Client: My target is CUB and sushi domain-containing protein 3-like from Branchiostoma, possibly just one domain of it.

Target sequence: MLWCWKLILVTTWMLHRHTGHAQEWGDCGGNITGQSSGFVHSPNYPGRYSNNLDCTWTIEVNEWEGVSLTPVSFNLEENFDWLGVYKKGVDNFISLGLFTGTNFTEKLVAWSHTIRLVFRTDYSYSEDGFKIHFEGNKITEKI

Starting minibinder: VKLSLAEREELYRISQKIAAEVAPFLAEAARQGGMSAELLQELIAFLQRQAAQAESEDERRMYEQRIRYFRAQ

This is the structural model for those sequences.
């Protein structure tokens, strides 16, 4: 009896995750859990982002998966507006990259189930911002 | 040209330093109810001195980028 109910709940939960196709997160930060894929974009996207932003997204996929990030678009004020990408370590977050201008163009594979994006803008110029696709990938080989 | 992670971290550090140096001027502008021409000229002169003393070409160019922004205001 108990096993059947747990199986039903897990199955329902997994189906909802799969039917959440193309979900997007565009508020200034947030916690993204229970999703195998989706998009994160700068506030106002596809319009220009605001000055003086400090936005943090935390993305958590399944424990057995690694997060991959694929930039759909990326245009920040070069040198002064930044997107930092971090993975969860034991007691801290570890930098995987810092991106500005138009220099985030290639897929980033984190090899971690938890990723943090930190978007910071200064008092000056804004650009069209970013949209990034995230997905959980099975870890099939160790490096 | 690809920059190493260490090079990107250095540019990020410089951007944070410049933001911290500019912050007092912006705070004073807020107290005055806006950026006066006098305060703006003080800020530009400060950034010009910092550009002249920059330890790297990247840092110098970043100060010049900020000077261009404030001159357009």
């Amino acid at each position: 009896m108990l096993w059947c109910w747990k199986l039903i709940l897990v199955t329902t939960w997994m189906l909802h995750r799969h039917t959440g196709h193309a979900q997007e997160w565009g508020d200034c930060g947030g916690n993204i859990t229970g999703q195998s894929s989706g998009f994160v974009h700068s506030p106002n996207y596809p319009g220009r982002y605001s000055n003086n932003l400090d936005c943090t997204w935390t993305i958590e996929v399944n424990e057995w998966e690694g997060v991959s990030l694929t930039p759909v678009s990326f245009n920040l004020e070069e040198n002064f507006d930044w997107l930092g990408v971090y993975k969860k370590g034991v007691d801290n977050f570890i930098s995987l990259g810092l991106f500005t201008g138009t220099n985030f163009t290639e897929k980033l594979v984190a090899w971690s189930h938890t990723i943090r994006l930190v978007f910071r803008t200064d008092y000056s110029y804004s650009e069209d911002g970013f949209k990034i696709h995230f997905e959980g990938n099975k870890i099939t080989e160790k490096i | 040209v690809k920059l190493s992670l260490a090079e990107r971290e250095e540019l990020y550090r410089i951007s944070q330093k410049i933001a911290a140096e500019v912050a007092p001027f912006l705070a004073e502008a807020a107290r005055q109810g806006g950026m006066s021409a006098e305060l703006l000229q003080e800020l530009i002169a400060f950034l010009q001195r910092q550009a002249a003393q920059a330890e790297s070409e990247d840092e110098r160019r970043m100060y010049e980028q900020r000077i261009r922004y404030f001159r357009a205001q």

Where is the site?

Consultant: It spans target strands bearing Trp82, Leu98 and Arg120, and loops bearing Phe80 and Tyr123. The binder meets it with helices 1 and 3. However plausible, all structures and binding effects here are computed, not measured.

Client: Mutations are always in the binder, and the parent is the best design so far. Arg8 rests on target Leu98 and Phe99; Tyr12 touches target Trp82 and Leu98 and hydrogen-bonds to Arg120. Does the R8K, Y12H design bind less well than the parent?

Consultant: Yes, far less well in the prediction, with no reliable pose. Histidine may be too short to bridge those residues, though either mutation could be responsible.

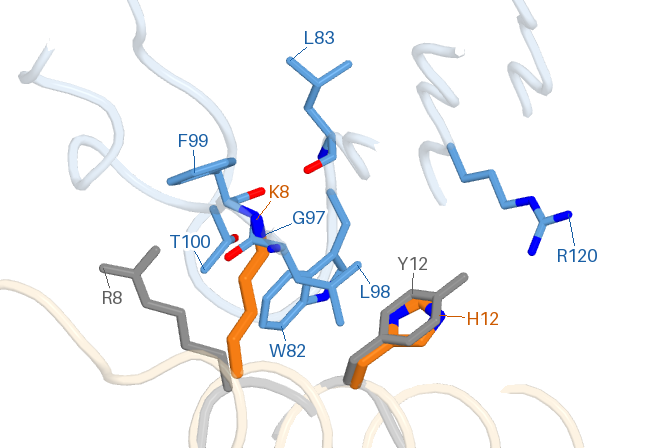
R8K and Y12H overlaid on the parent's pose near target Trp82, Leu98 and Arg120, with old side chains gray, new ones orange and target residues blue. Dashes in these pictures mark polar contacts in a single prediction; only those that persist from model to model count as bonds in the text.

Client: Ser15 touches target Phe80 and hydrogen-bonds to Trp82. Would S15N tighten or loosen the grip?

Consultant: Tighten it, as modelled, so this becomes the parent. Asn15 lies against target Trp82, without serine's hydrogen bond or Phe80 contact. The larger amide may fit better, but the contacts don't clearly explain the gain.

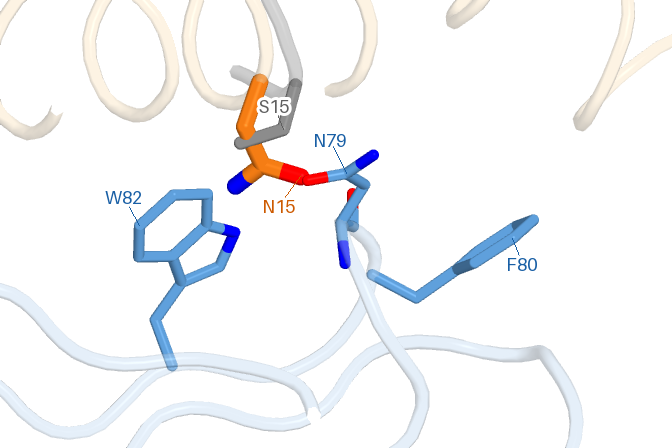
S15N beside target Phe80 and Trp82.

Client: In this parent, Leu5 touches target Leu96 and Gly97, while Arg66 lies on target Phe80 and hydrogen-bonds to Asn79's backbone. Would L5T with R66E be worth keeping?

Consultant: No, predicted binding declines sharply, and no dependable pose emerges. Threonine offers less hydrophobic surface, and glutamate cannot donate that hydrogen bond; either could matter.

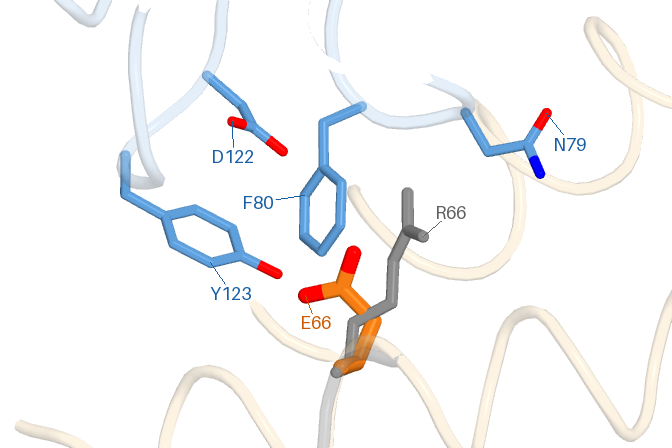
R66E overlaid on the parent's pose near target Asn79 and Phe80.

Client: Val22 sits against target Tyr123. Is V22K with R66L, again replacing the arginine on target Phe80, an upgrade or a downgrade?

Consultant: A large predicted downgrade, with the placement uncertain. Leucine cannot make arginine's hydrogen bond either, and lysine may bring charge into a hydrophobic contact.

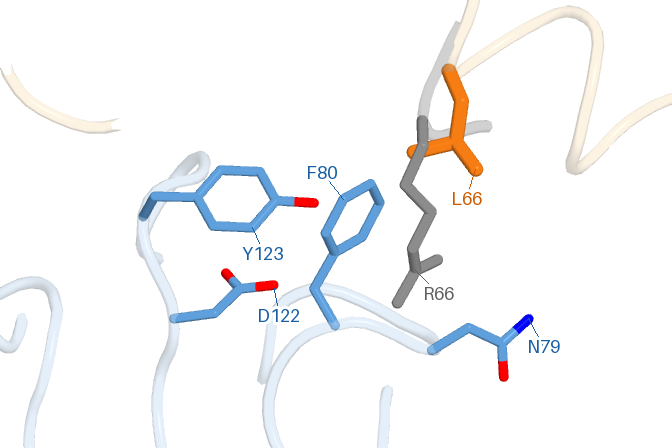
R66L overlaid on the parent's pose near target Asn79 and Phe80.

Client: Leu11 and Tyr12 both contact target Trp82. Should I expect L11R with Y12F to boost binding?

Consultant: No, expect a steep decline; the binder finds no convincing position. Phenylalanine lacks the hydroxyl for target Arg120, and the new arginine might repel that same residue.

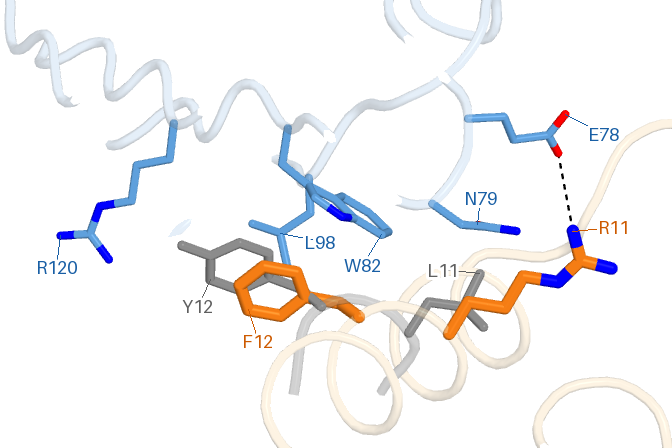
L11R and Y12F near target Trp82, Leu98 and Arg120.

Client: Tyr69 lies along target Tyr123, Ser124 and Tyr125, hydrogen-bonding to Tyr123's backbone; Phe70 also touches Tyr123. Is Y69W with F70T likely to gain or lose affinity?

Consultant: Likely to lose a great deal, with no trustworthy pose. Tryptophan removes the hydroxyl and threonine removes a ring, which together may undo the hold on this loop.

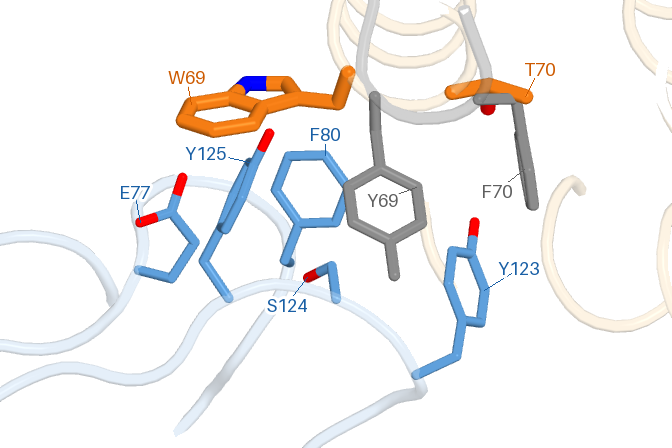
Y69W and F70T overlaid on the parent's pose near target Tyr123, Ser124 and Tyr125.

Client: Leu5 rests on target Leu96 and Gly97. Arg8 touches target Leu98 and Phe99, and hydrogen-bonds to Leu98's backbone and Asn103. Does L5Y with R8N bind less well?

Consultant: Yes, less well, by prediction. Tyr5 keeps only target Leu96, and Asn8 only Leu98, backbone bond included. Binder Lys2 also loses a salt bridge to target Glu106, so this end of the binder may have shifted.

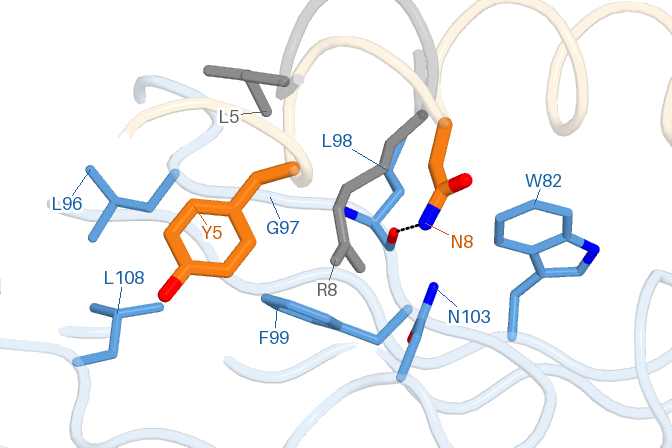
L5Y and R8N near target Leu96, Leu98 and Phe99.

Client: Glu9 leans on target Leu98. Would E9L tighten or loosen the grip?

Consultant: Loosen it greatly in the model, leaving the pose unresolved. Leucine against leucine sounds favorable, and the contacts don't explain the loss. Perhaps glutamate's charge helps stabilize helix 1.

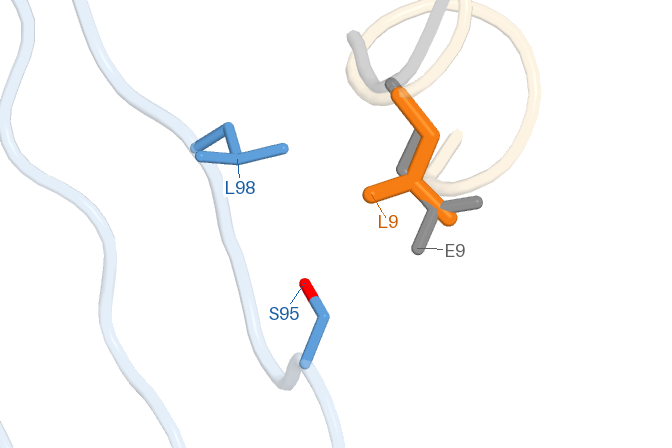
E9L overlaid on the parent's pose near target Ser95 and Leu98.

Client: Lys2 pairs with target Glu106; Gln65 hydrogen-bonds to target Asn79 and touches Phe80. Would K2A with Q65M be worth keeping?

Consultant: No, predicted binding declines. Ala2 makes no lasting contact, while Met65 touches target Asn79 and Phe80 without the hydrogen bond. Packing probably cannot make up for the lost polar interactions.

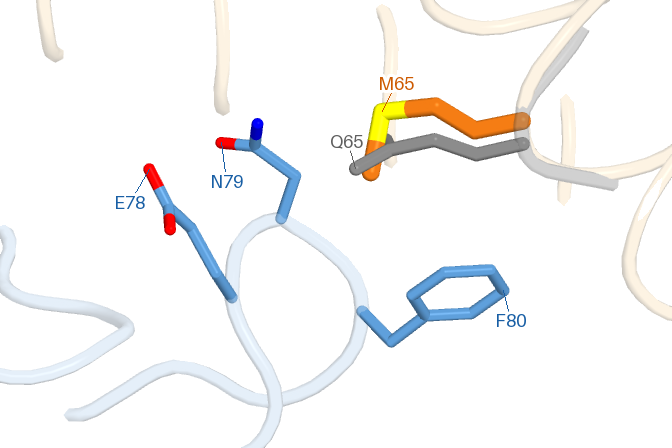
Q65M beside target Asn79 and Phe80.

Client: Is K2L with L11S, replacing the partners of target Glu106 and Trp82, an upgrade or a downgrade?

Consultant: A severe downgrade in the prediction, without a settled pose. Leucine cannot form the salt bridge, and serine probably covers too little of the tryptophan ring.

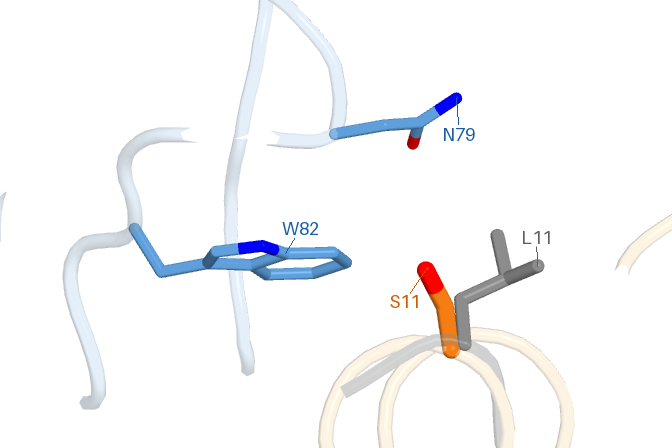
L11S overlaid on the parent's pose near target Asn79 and Trp82.

Client: Asn15 touches target Trp82, and Leu26 touches target Tyr123. Should I expect a boost from N15H with L26Y?

Consultant: No, expect a large decline, with no clear binding position. Both mutations add rings, and either might crowd the target's aromatic residues.

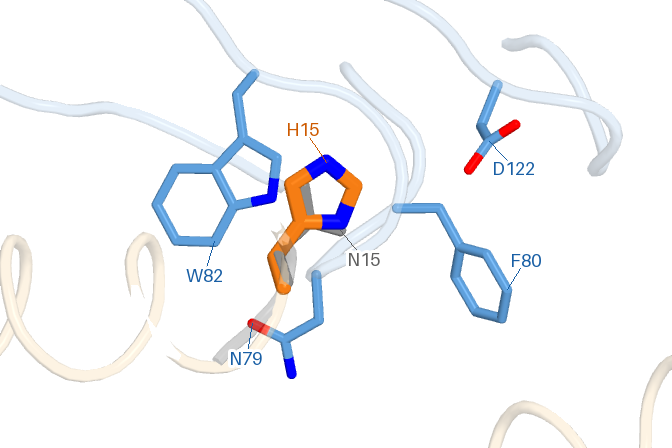
N15H near target Phe80 and Trp82.

Client: Assess L5Y alone, replacing the leucine on target Leu96 and Gly97. Does it gain or lose affinity?

Consultant: It is likely to lose heavily. Tyr5 only grazes target Ser95, and the Lys2 salt bridge and Arg8's contacts with target Leu98 disappear. The ring seems too bulky here. It fares better alongside R8N, so a shorter residue 8 may partly compensate.

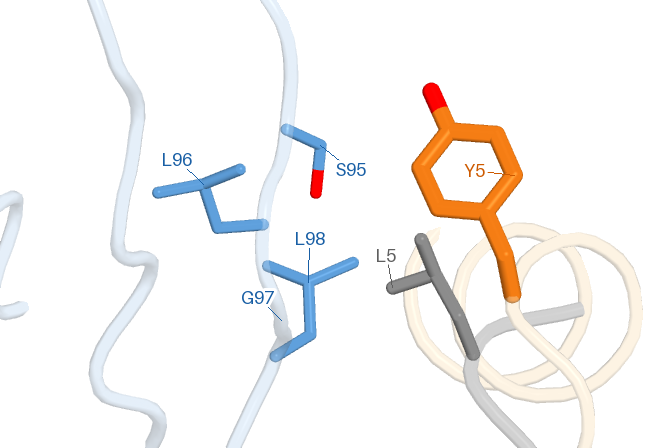
L5Y near target Ser95, Leu96 and Gly97.

Client: Met62 touches target Asn79, to which Gln65 hydrogen-bonds. Does M62N with Q65T bind less well?

Consultant: Yes, much less well as computed, and its placement is unreliable. The shorter side chains may fail to reach this loop.

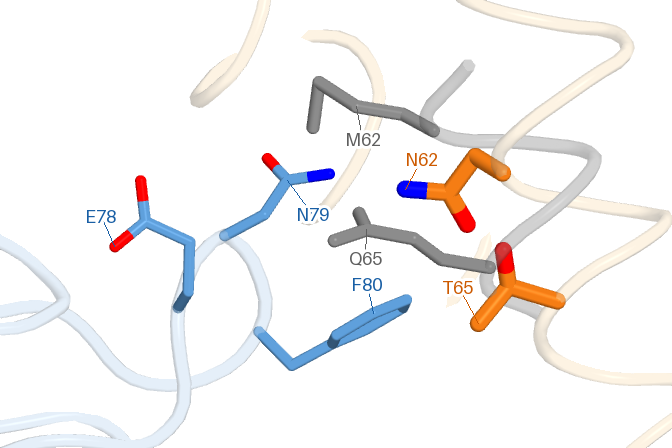
M62N and Q65T near target Asn79 and Phe80.

Client: Leu11 covers target Trp82, and Tyr69 lines the target's Tyr123 loop. Would L11V with Y69T tighten or loosen the grip?

Consultant: Loosen it considerably, the prediction suggests, with no credible pose. Both replacements are smaller and beta-branched, which could cost both packing and helix stability.

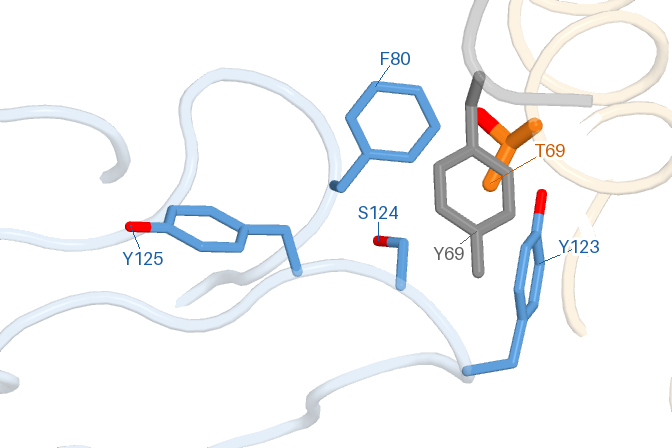
Y69T near target Tyr123, Ser124 and Tyr125.

Client: Arg8 bonds to target Leu98's backbone, while Gln73, in the binder's tail, just brushes target Tyr125. Would R8T with Q73F be worth keeping?

Consultant: No, modelled binding falls steeply, and the pose is in doubt. Threonine may be too short for that backbone bond, though Q73F could share the blame.

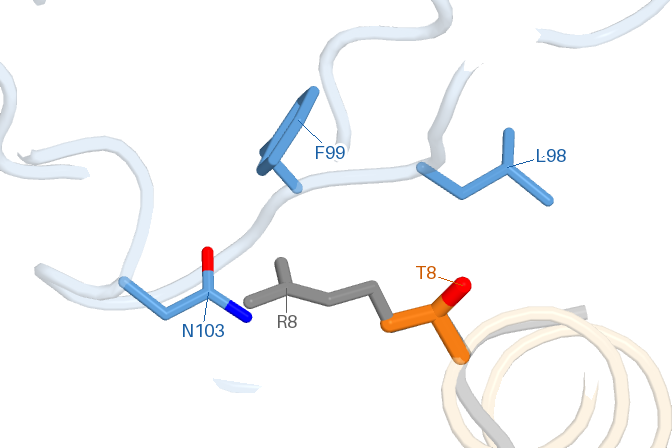
R8T near target Leu98, Phe99 and Asn103.

Client: Is K2R with Y69L, changing the residues at target Glu106 and the Tyr123 loop, an upgrade or a downgrade?

Consultant: A major predicted downgrade, lacking a dependable pose. Arginine keeps the charge, so I suspect the loss of tyrosine's ring and hydroxyl, though neither mutation is isolated.

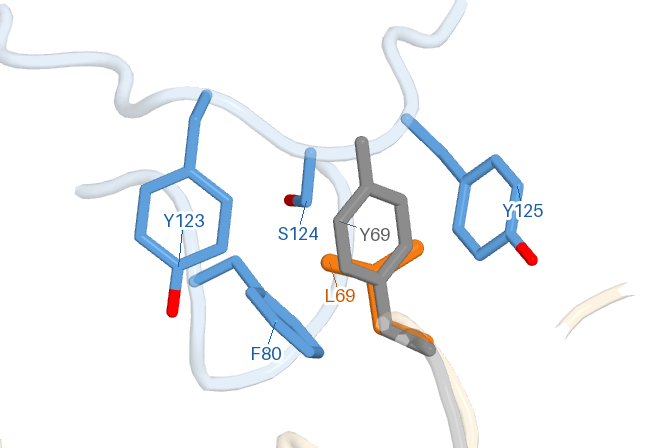
Y69L overlaid on the parent's pose near target Tyr123, Ser124 and Tyr125.

Client: Ala19 in helix 1 and Gln48 in helix 2 have no consistent target contact. Should I expect a boost from A19S with Q48E?

Consultant: Yes, a boost is likely, and this becomes the parent. Neither new residue makes a lasting contact either, so the interface offers no explanation; an effect on the binder's fold is possible.

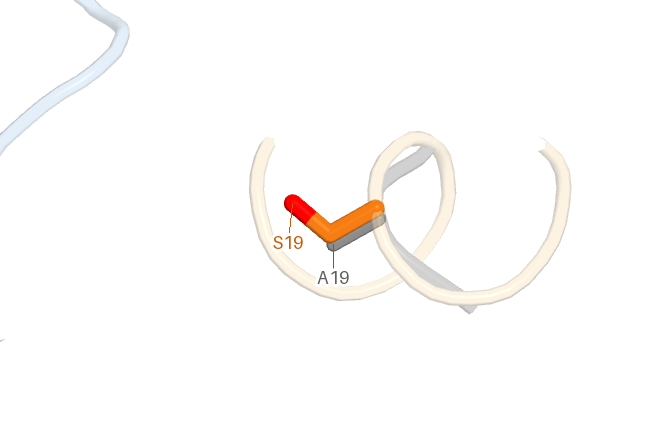
A19S, with no target residue close enough to draw.

Client: Arg8 contacts target Leu98, Phe99 and Asn103, while Gln50 in helix 2 has no regular partner. Assess whether R8Q with Q50R gains or loses affinity.

Consultant: It is likely to gain, so both carry forward. Gln8 keeps the packing and backbone bond at target Leu98 but gives up Phe99 and Asn103, suggesting those are dispensable. Arg50 has no steady target contact, and neither mutation can be credited alone.

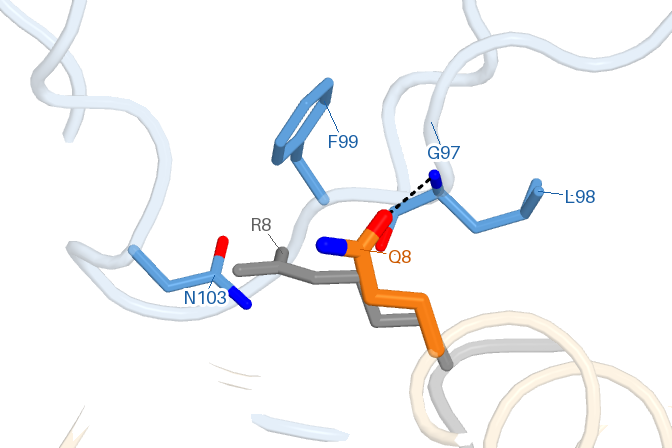
R8Q near target Leu98, Phe99 and Asn103.

Client: Which design is best overall?

Consultant: That one, carrying R8Q, S15N, A19S, Q48E and Q50R. It is predicted to bind far better than the start, with a confidently modelled interface.

Its sequence: VKLSLAEQEELYRINQKISAEVAPFLAEAARQGGMSAELLQELIAFLERRAAQAESEDERRMYEQRIRYFRAQ

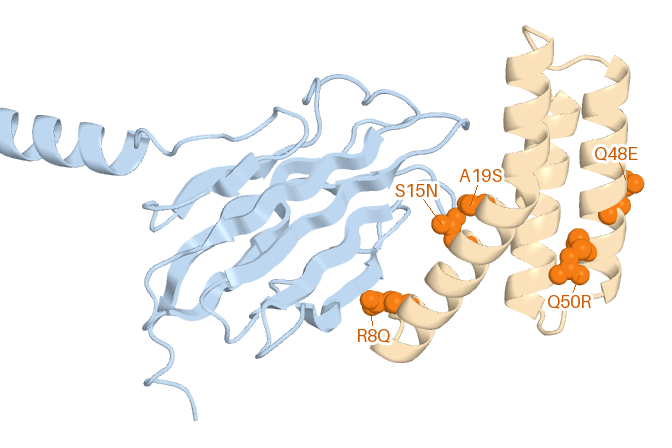
The final complex, with the target pale blue, the binder pale orange and side chains that differ from the start as orange spheres.

Client: What does this target want from a binder?

Consultant: The predictions favor leucine at binder position 5 against target Leu96, a hydrogen-bond donor such as Gln8 at target Leu98's backbone, Glu9 alongside, and Lys2 paired with target Glu106. Around target Trp82 they favor Leu11, Asn15 and Tyr12, whose hydroxyl reaches Arg120.

Target Asn79 and Phe80 appear to suit long side chains: Met62 for packing, Gln65 and Arg66 for hydrogen bonds too. Target Tyr123 is cradled by hydrophobic Val22, Leu26 and Phe70, with Tyr69 bonding to its backbone.

They argue most directly against tyrosine at 5 and leucine at 9. Shortening the packing residues or removing hydrogen-bonding groups at 12, 65, 66 and 69 also looks unfavorable, though that evidence comes from paired mutations.